# A minibinder against dihydrofolate reductase

The target was dihydrofolate reductase from a Rhodospirillaceae bacterium.

Target sequence: MTKMIQGLNLIIVVAIADNGVIGAKGGLPWKISSDLKRVKELTTGKVLLMGRRTYDSIGFPLPNRKTIVLTSDLKFSVPGVSVYRTFSEALVSACYEAIEMGTNQVIAFGGRSIYANAIPLAQTIYKTEVHCSPIGETYFPEYDDAEWTETERQFFPANDKDESAFSFVQLDRKTER

Starting binder sequence: NKLLSFLDSSDNPVLKRIFDDMPSEMQEEMAERFEDFIDSGLSSIELIIAFIEIYVELKKKYR

This is the structural model for those sequences.
Amino acid sequence: MTKMIQGLNLIIVVAIADNGVIGAKGGLPWKISSDLKRVKELTTGKVLLMGRRTYDSIGFPLPNRKTIVLTSDLKFSVPGVSVYRTFSEALVSACYEAIEMGTNQVIAFGGRSIYANAIPLAQTIYKTEVHCSPIGETYFPEYDDAEWTETERQFFPANDKDESAFSFVQLDRKTER
Amino acid sequence: NKLLSFLDSSDNPVLKRIFDDMPSEMQEEMAERFEDFIDSGLSSIELIIAFIEIYVELKKKYR
Repeated sequence: MTKMIQGLNLIIVVAIADNGVIGAKGGLPWKISSDLKRVKELTTGKVLLMGRRTYDSIGFPLPNRKTIVLTSDLKFSVPGVSVYRTFSEALVSACYEAIEMGTNQVIAFGGRSIYANAIPLAQTIYKTEVHCSPIGETYFPEYDDAEWTETERQFFPANDKDESAFSFVQLDRKTER
Repeated sequence: NKLLSFLDSSDNPVLKRIFDDMPSEMQEEMAERFEDFIDSGLSSIELIIAFIEIYVELKKKYR
């Protein structure tokens, strides 16, 4: 059992429906403005590591953040976006960029493959539970609940700007004894 | 040198670039500290993380 190496923080940021869906064709199957605001607060000044489909659903590099895209597509090139073909290359580059920016935080921003690779290494999951059950094609990877402690939960009802009720949840990796 | 073997076997050009850009004194200390991790049973990804964490510490030291 391998410990997280101290000094770098790999953090997962994800919105997950009650049925496990994180995405569908054409992007997110919900509109939760409060989640977009929280995501901006969590990610500004940081390095974002994401897959090609997640990047395409956003459509542009988010301002005041360093975007790194993992893709095997050799033709993909966007000014200001760093591109790598393997998770290990992308992770190394993300850590390097974080140091240059004066932060020790790297954010796994989706999709499923990025999350699957990040889960064994991440210290924290900032999860938004969206209280709906949409039809979707992409699901958050399975992970061992026993390795994680829920340290924060706050529920919000649906409103005129948030299509569904949702909860902000923080999961922290348990310290190994 | 176990670090050079790791860098070659990882086939990770970003790691190699980071290492090659270090001053010689920093490269030597990097190699010394990384040896503590090679025989510890870490996976390839965990070794990559260890490399980066040592690099972060050394970058503060060798500003």

All structures and outcomes described here were computed, and none was tested by experiment.

## Helix 4 and its surroundings

The first candidate changed the binder's loop leucine 42 to serine and its helix 4 glutamate 46 to phenylalanine, which was predicted to weaken the interaction. Leu42 had made no steady target contact, whereas Glu46 had hydrogen-bonded to the target's Thr2. A phenylalanine side chain cannot form that bond, but the candidate could not be placed reliably on the target, so the cause remained uncertain. The starting design stayed as the template, the best design so far and the basis for further substitutions.

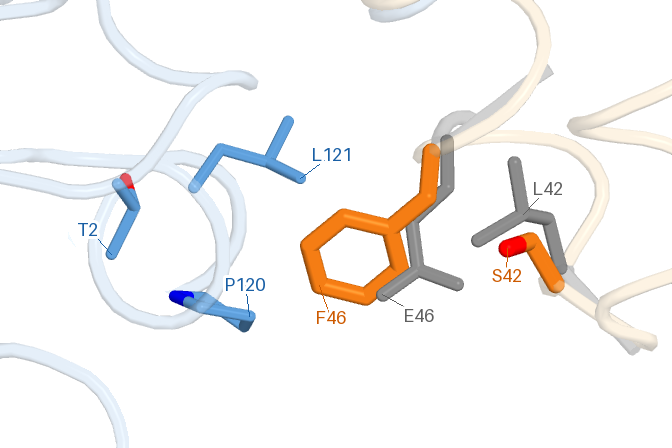
Glutamate 46 to phenylalanine and leucine 42 to serine, with old side chains gray, new ones orange, and the target's Thr2, Pro120 and Leu121 blue. Each close-up shows one of several predicted models, with close polar atoms joined by dashes; the text follows the consensus of the predictions, so the two can differ.

For phenylalanine 37 to leucine in helix 3, with isoleucine 52 to leucine in helix 4, the prediction was essentially unchanged binding. Phe37 had lacked a steady partner, while Ile52 had rested against the target's Leu8 and Cys95. Leucine preserves isoleucine's size and hydrophobicity, which may explain the tolerance, although no dependable pose emerged. Neither substitution was kept.

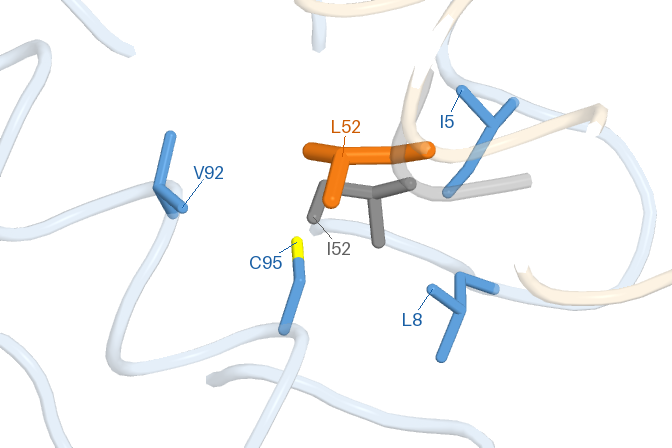
Isoleucine 52 to leucine, beside the target's Leu8, Val92 and Cys95.

Arginine 17 to lysine in helix 2 and tyrosine 55 to valine in helix 4 together had a neutral influence on predicted binding. Arg17 had grazed the target's Tyr96, and Tyr55 had lain against both that ring and the target's Ile99. Neither replacement held a steady contact, suggesting that these interactions contributed little at this stage. The template was unchanged.

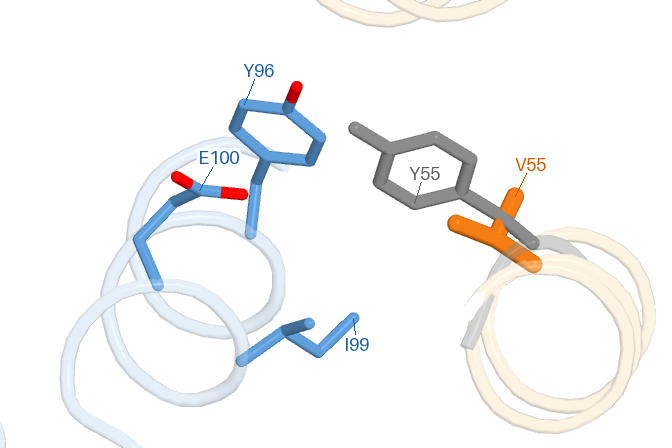
Tyrosine 55 to valine, near the target's Tyr96, Ile99 and Glu100.

Glutamate 46 to valine with glutamate 53 to tyrosine seemed to diminish the computed affinity. Besides the bond from Glu46 to the target's Thr2, the template had hydrogen bonds from Glu53 to the target backbone at Gln6, Gly7 and Leu8. Carboxylates are good partners for backbone amides, so removing both plausibly loosened the hold of helix 4 on this segment. The candidate's pose was uncertain, and it was set aside.

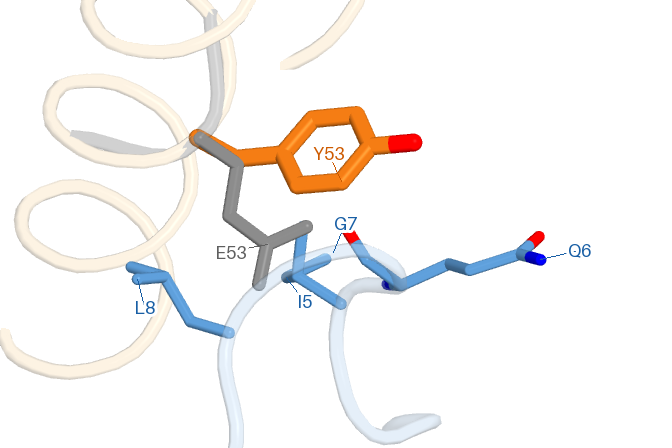
Glutamate 53 to tyrosine, laid onto the template's pose beside the target's Ile5, Gln6, Gly7 and Leu8.

## Helix 2 and the preceding loop

The candidate carrying asparagine 12 to aspartate and isoleucine 18 to valine was predicted to bind less tightly than the template. The binder's loop residue Asn12 had touched the target's Glu89, and Ile18 in helix 2 had leaned on the target's Tyr96. Aspartate would bring like charges together, and valine would offer the ring less surface. Without a reliable pose, neither explanation could be confirmed, and both substitutions were dropped.

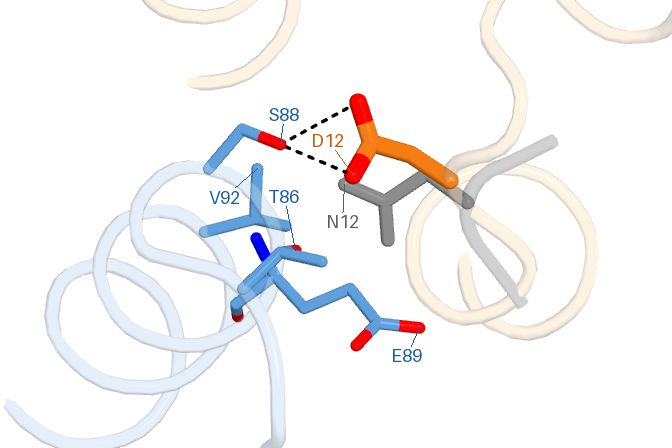
Asparagine 12 to aspartate, near the target's Thr86, Ser88 and Glu89.

## The hydrophobic face of helix 4 and its rim

The notable effect of isoleucine 45 to leucine with isoleucine 49 to tryptophan was a stronger predicted interaction. Ile45 had contacted the target's Leu121, and Ile49 its Ile5 and Leu91. In a shifted pose, Leu45 met the target's Phe87, Ser88 and Asn117, while Trp49 spread across its Leu8, Asn9, Leu10, Leu91, Cys95 and Leu121. The broad indole ring probably suited this largely hydrophobic patch, although its effect was not isolated.

Elsewhere, the binder's Glu46 reached the target's Leu121, its Ile54 and Glu57 reached the target's Ile5, and its Ile48 drew back from the target's Val92. This candidate became the template.

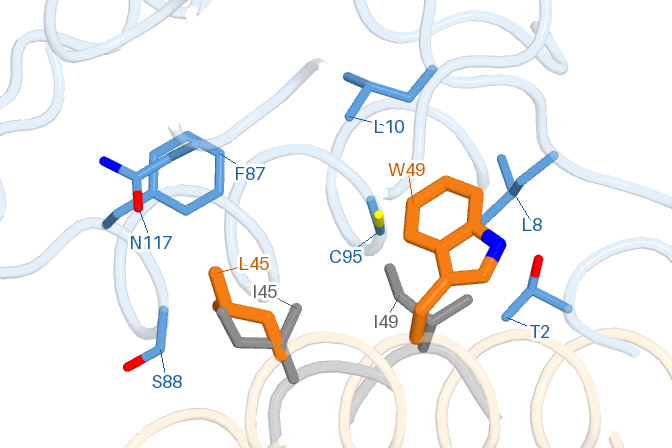
Isoleucine 49 to tryptophan and isoleucine 45 to leucine, among the target's Leu8, Leu10, Phe87, Ser88, Cys95 and Asn117.

Phenylalanine 37 to methionine was next paired with glutamate 53 to lysine, and the computed verdict was no appreciable change in binding. Position 37 still had no steady contact. The pose moved, and position 53 exchanged the target's Ile5 for a hydrogen bond to the backbone of its Arg177, which also formed a salt bridge with the binder's Glu46. Contacts lost by the binder's Pro13, Ile54 and Glu57 may have offset these gains. The template was retained.

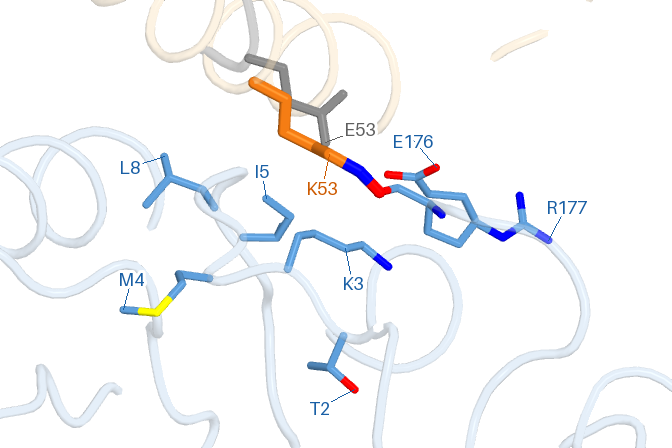
Glutamate 53 to lysine, with the target's Ile5, Glu176 and Arg177.

At the edge of the binding region, leucine 42 to tyrosine with glutamate 53 to aspartate disfavored binding in the model. Leu42 had rested on the target's Met1 in this template, whereas Tyr42 only brushed that residue and the neighboring Thr2. Asp53 stayed against the target's Ile5, but the binder's Glu57 lost it. Looser packing along this rim may have been responsible, and the pair was discarded.

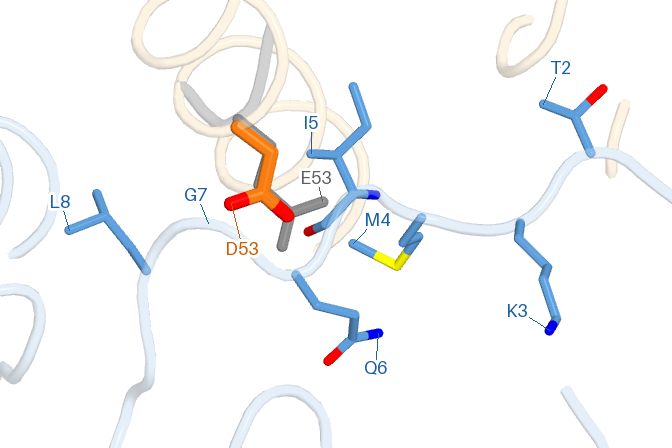
Glutamate 53 to aspartate, beside the target segment from Thr2 to Leu8.

## Helices 1 to 3

Isoleucine 18 to leucine, made alone, appeared to enhance the predicted affinity. Both side chains lay against the target's Tyr96, and the binder's Glu46, Glu53 and Ile54 actually lost contacts, so the contacts did not explain the gain. Leucine branches farther from the backbone and is generally better suited to a helix, which may have helped helix 2 fit against the ring. Leu18 was carried forward.

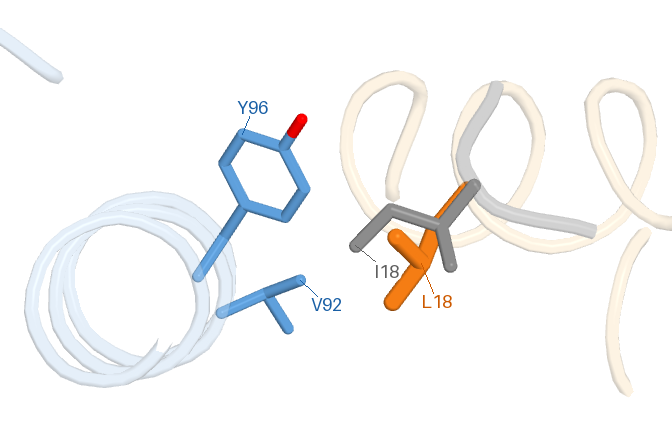
Isoleucine 18 to leucine, beside the target's Val92 and Tyr96.

With leucine 7 to isoleucine in helix 1 and aspartate 36 to glutamate in helix 3, the next candidate was expected to bind more tightly than the template. Neither position touched the target steadily before or after. An effect on the binder's own fold was conceivable, since glutamate favors helices more than aspartate does, but the interface offered no explanation. Both substitutions entered the template.

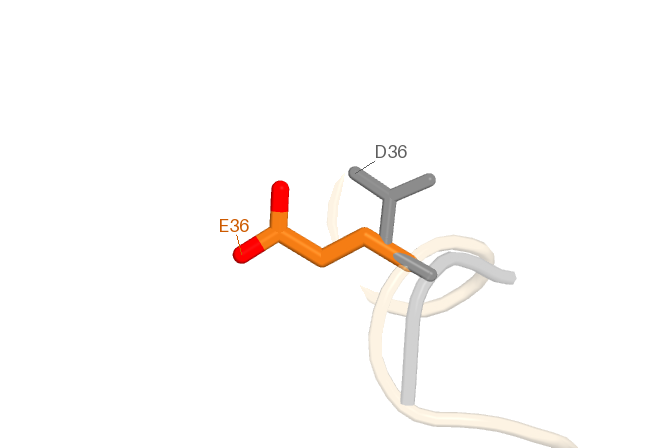
Aspartate 36 to glutamate, with no target residue close enough to be drawn.

## Along the target helix bearing Val92

The main consequence of isoleucine 48 to lysine with isoleucine 52 to valine was a greatly weakened predicted interaction. Ile48 had lightly touched the target's Ser88 and Val92, and Ile52 had covered its Val92 and Cys95. The candidate had no trustworthy pose. A charge beside this nonpolar surface, a shorter side chain upon it, or both could have disrupted the packing. Neither substitution was adopted.

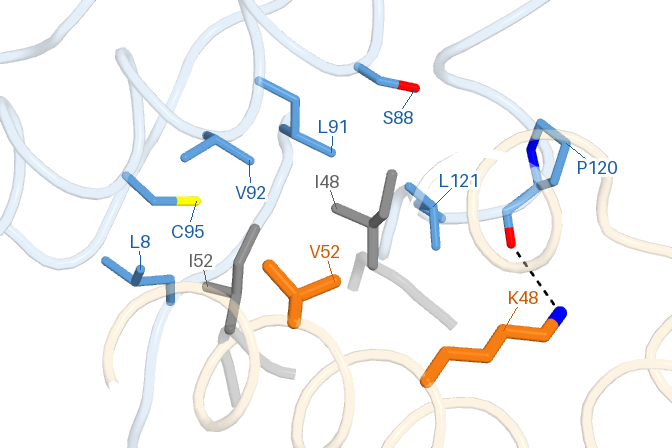
Isoleucine 52 to valine and isoleucine 48 to lysine, near the target's Ser88, Leu91, Val92 and Cys95.

For proline 13 to tyrosine in helix 2 with leucine 45 to phenylalanine, the prediction was sharply reduced binding. Position 13 traded packing against the target's Glu89 for a backbone hydrogen bond to it. As the pose shifted, Phe45 left the target's Phe87, Ser88 and Asn117 for the patch that the binder's Trp49 had occupied, suggesting that two rings competed for one site. Despite new contacts elsewhere, the binder's Val14 lost the target's Ser93, and Leu18 lost the target's Tyr96. The template stood.

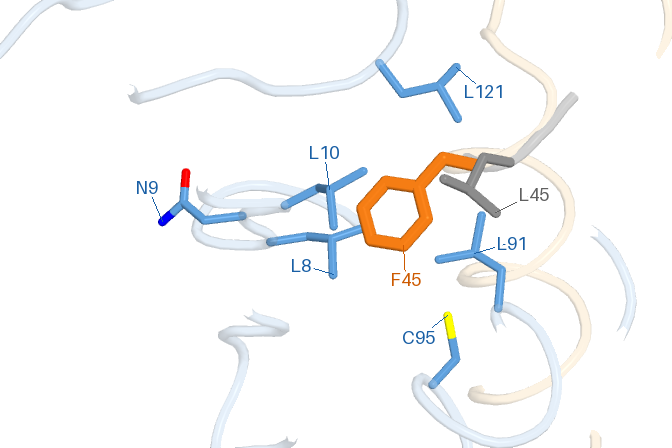
Leucine 45 to phenylalanine, with the old binder laid onto the new pose, among the target's Leu8, Leu10, Leu91, Cys95 and Leu121.

Within the binding region, leucine 18 to asparagine with isoleucine 48 to alanine strongly disfavored modelled binding. Asn18 kept the contact with the target's Tyr96 and added a hydrogen bond, while Ala48, like isoleucine, only skimmed the target's Ser88 and Val92. The binder's Val14 and Tyr55 also gained that tyrosine, though Val14 lost the target's Glu89 and Leu45 its Asn117. These mixed changes hardly explained so large a decline. Lost hydrophobic bulk and the cost of stripping water from an amide may have mattered more. The pair was rejected.

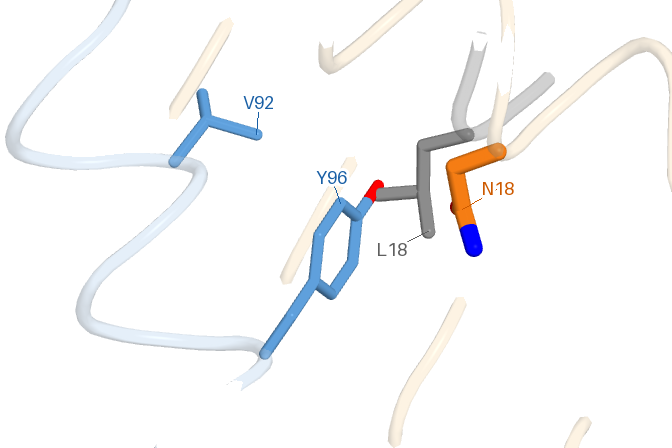
Leucine 18 to asparagine, beside the target's Val92 and Tyr96.

Isoleucine 48 to valine alone seemed to leave the computed affinity intact. Valine made the same glancing contact with the target's Ser88 and Val92, and the binder's Asn12 gained a contact with that serine. The position apparently tolerated a slightly smaller branched hydrophobic residue, but the template kept Ile48.

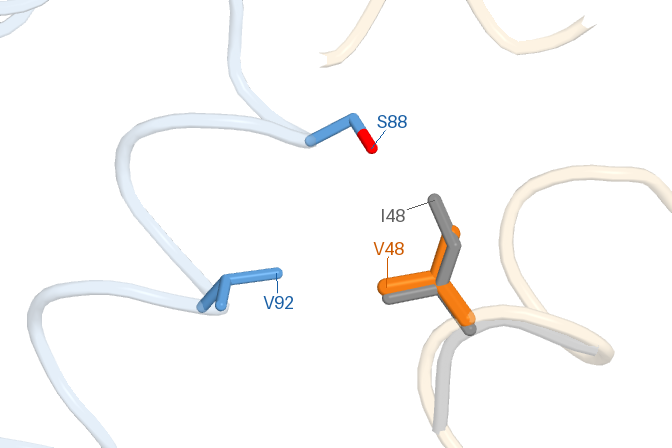
Isoleucine 48 to valine, near the target's Ser88 and Val92.

The candidate combining valine 14 to methionine and leucine 45 to tyrosine was predicted to bind far less tightly than the template. Met14 in helix 2 retained the target's Tyr84, Val92 and Ser93 but lost its Glu89. Tyr45 left leucine's site for the target's Leu91 and Leu121, and the binder's Trp49 slid from the target's Asn9 and Leu10 toward its Gly7 and Ile99. As with phenylalanine at position 45, the pose shifted and Leu18 parted from the target's Tyr96. The recurrence pointed to the aromatic ring, although neither candidate isolated it. The template was unchanged.

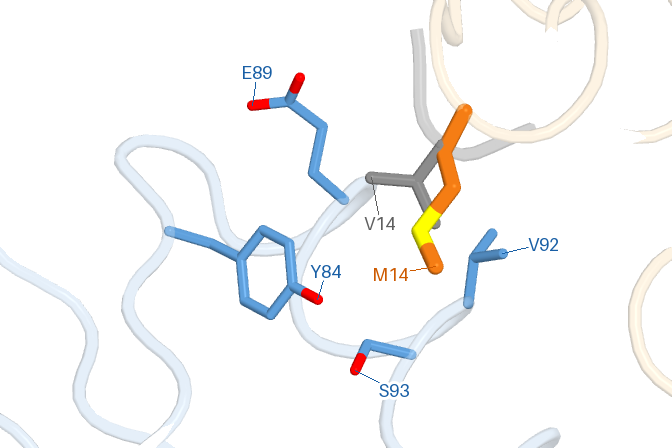
Valine 14 to methionine, among the target's Tyr84, Glu89, Val92 and Ser93.

The essential result of glutamate 46 to lysine with isoleucine 52 to methionine was a much stronger predicted interaction. Glu46 had again been touching the target's Leu121 in this template, and Lys46 extended that contact to the adjacent Pro120, plausibly through its longer hydrocarbon stem. Met52 kept the target's Cys95 but gave up its Val92, while the binder's Tyr55 gained the target's Tyr96. Flexible, unbranched methionine may have let the helix settle more comfortably, but the credit could not be divided. Both substitutions were kept.

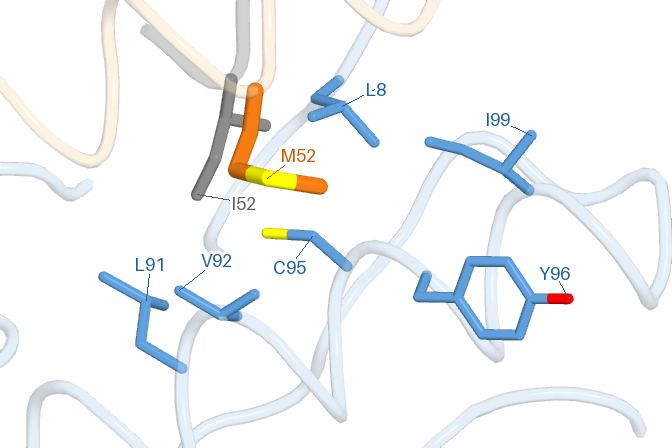
Isoleucine 52 to methionine, with the target's Val92, Cys95, Tyr96 and Ile99.

## The interface as a whole

That candidate was the best overall, with a confidently modelled interface and far better predicted binding than the starting design. It carried the new residues Ile7, Leu18, Glu36, Leu45, Lys46, Trp49 and Met52.

Final binder sequence: NKLLSFIDSSDNPVLKRLFDDMPSEMQEEMAERFEEFIDSGLSSLKLIWAFMEIYVELKKKYR

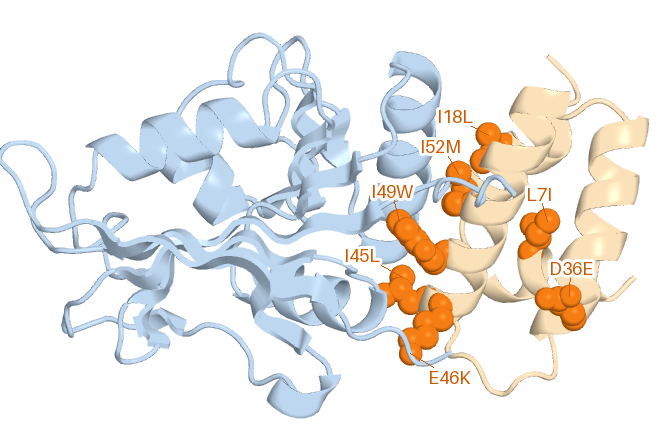
The final complex, with the target pale blue, the binder pale orange, and side chains that differ from the start as orange spheres.

The predictions favored a mainly hydrophobic surface, formed by binder helices 2 and 4, over the target helix spanning Phe87 to Glu100 and the patch beside it. On helix 4, they favored tryptophan at 49 among the target's Leu8, Leu10, Leu91 and Leu121, paired with leucine at 45 against its Phe87 and Ser88. They also favored long, flexible side chains as a pair, lysine at 46 over the target's Pro120 and Leu121 and methionine at 52 on its Cys95. On helix 2, leucine was preferred at 18 against the target's Tyr96, the only gain traced to a single substitution.

Several original residues completed the modelled interface. The binder's Val14 and Leu15 covered the target's Val92, and its Tyr55 and Val56 met the target's Ile99. Polar contacts lay at either end, where the binder's Asn12 hydrogen-bonded to the target's Ser88 and its Lys59 formed a salt bridge with the target's Glu100.

The predictions argued most strongly against aromatic residues at binder position 45, and against candidates that put lysine or alanine at 48, asparagine at 18 or valine at 52. An acidic residue at 12, beside the target's Glu89, was also suspect. Each of these warnings came from paired substitutions, so the partner substitution may have shared or caused the loss.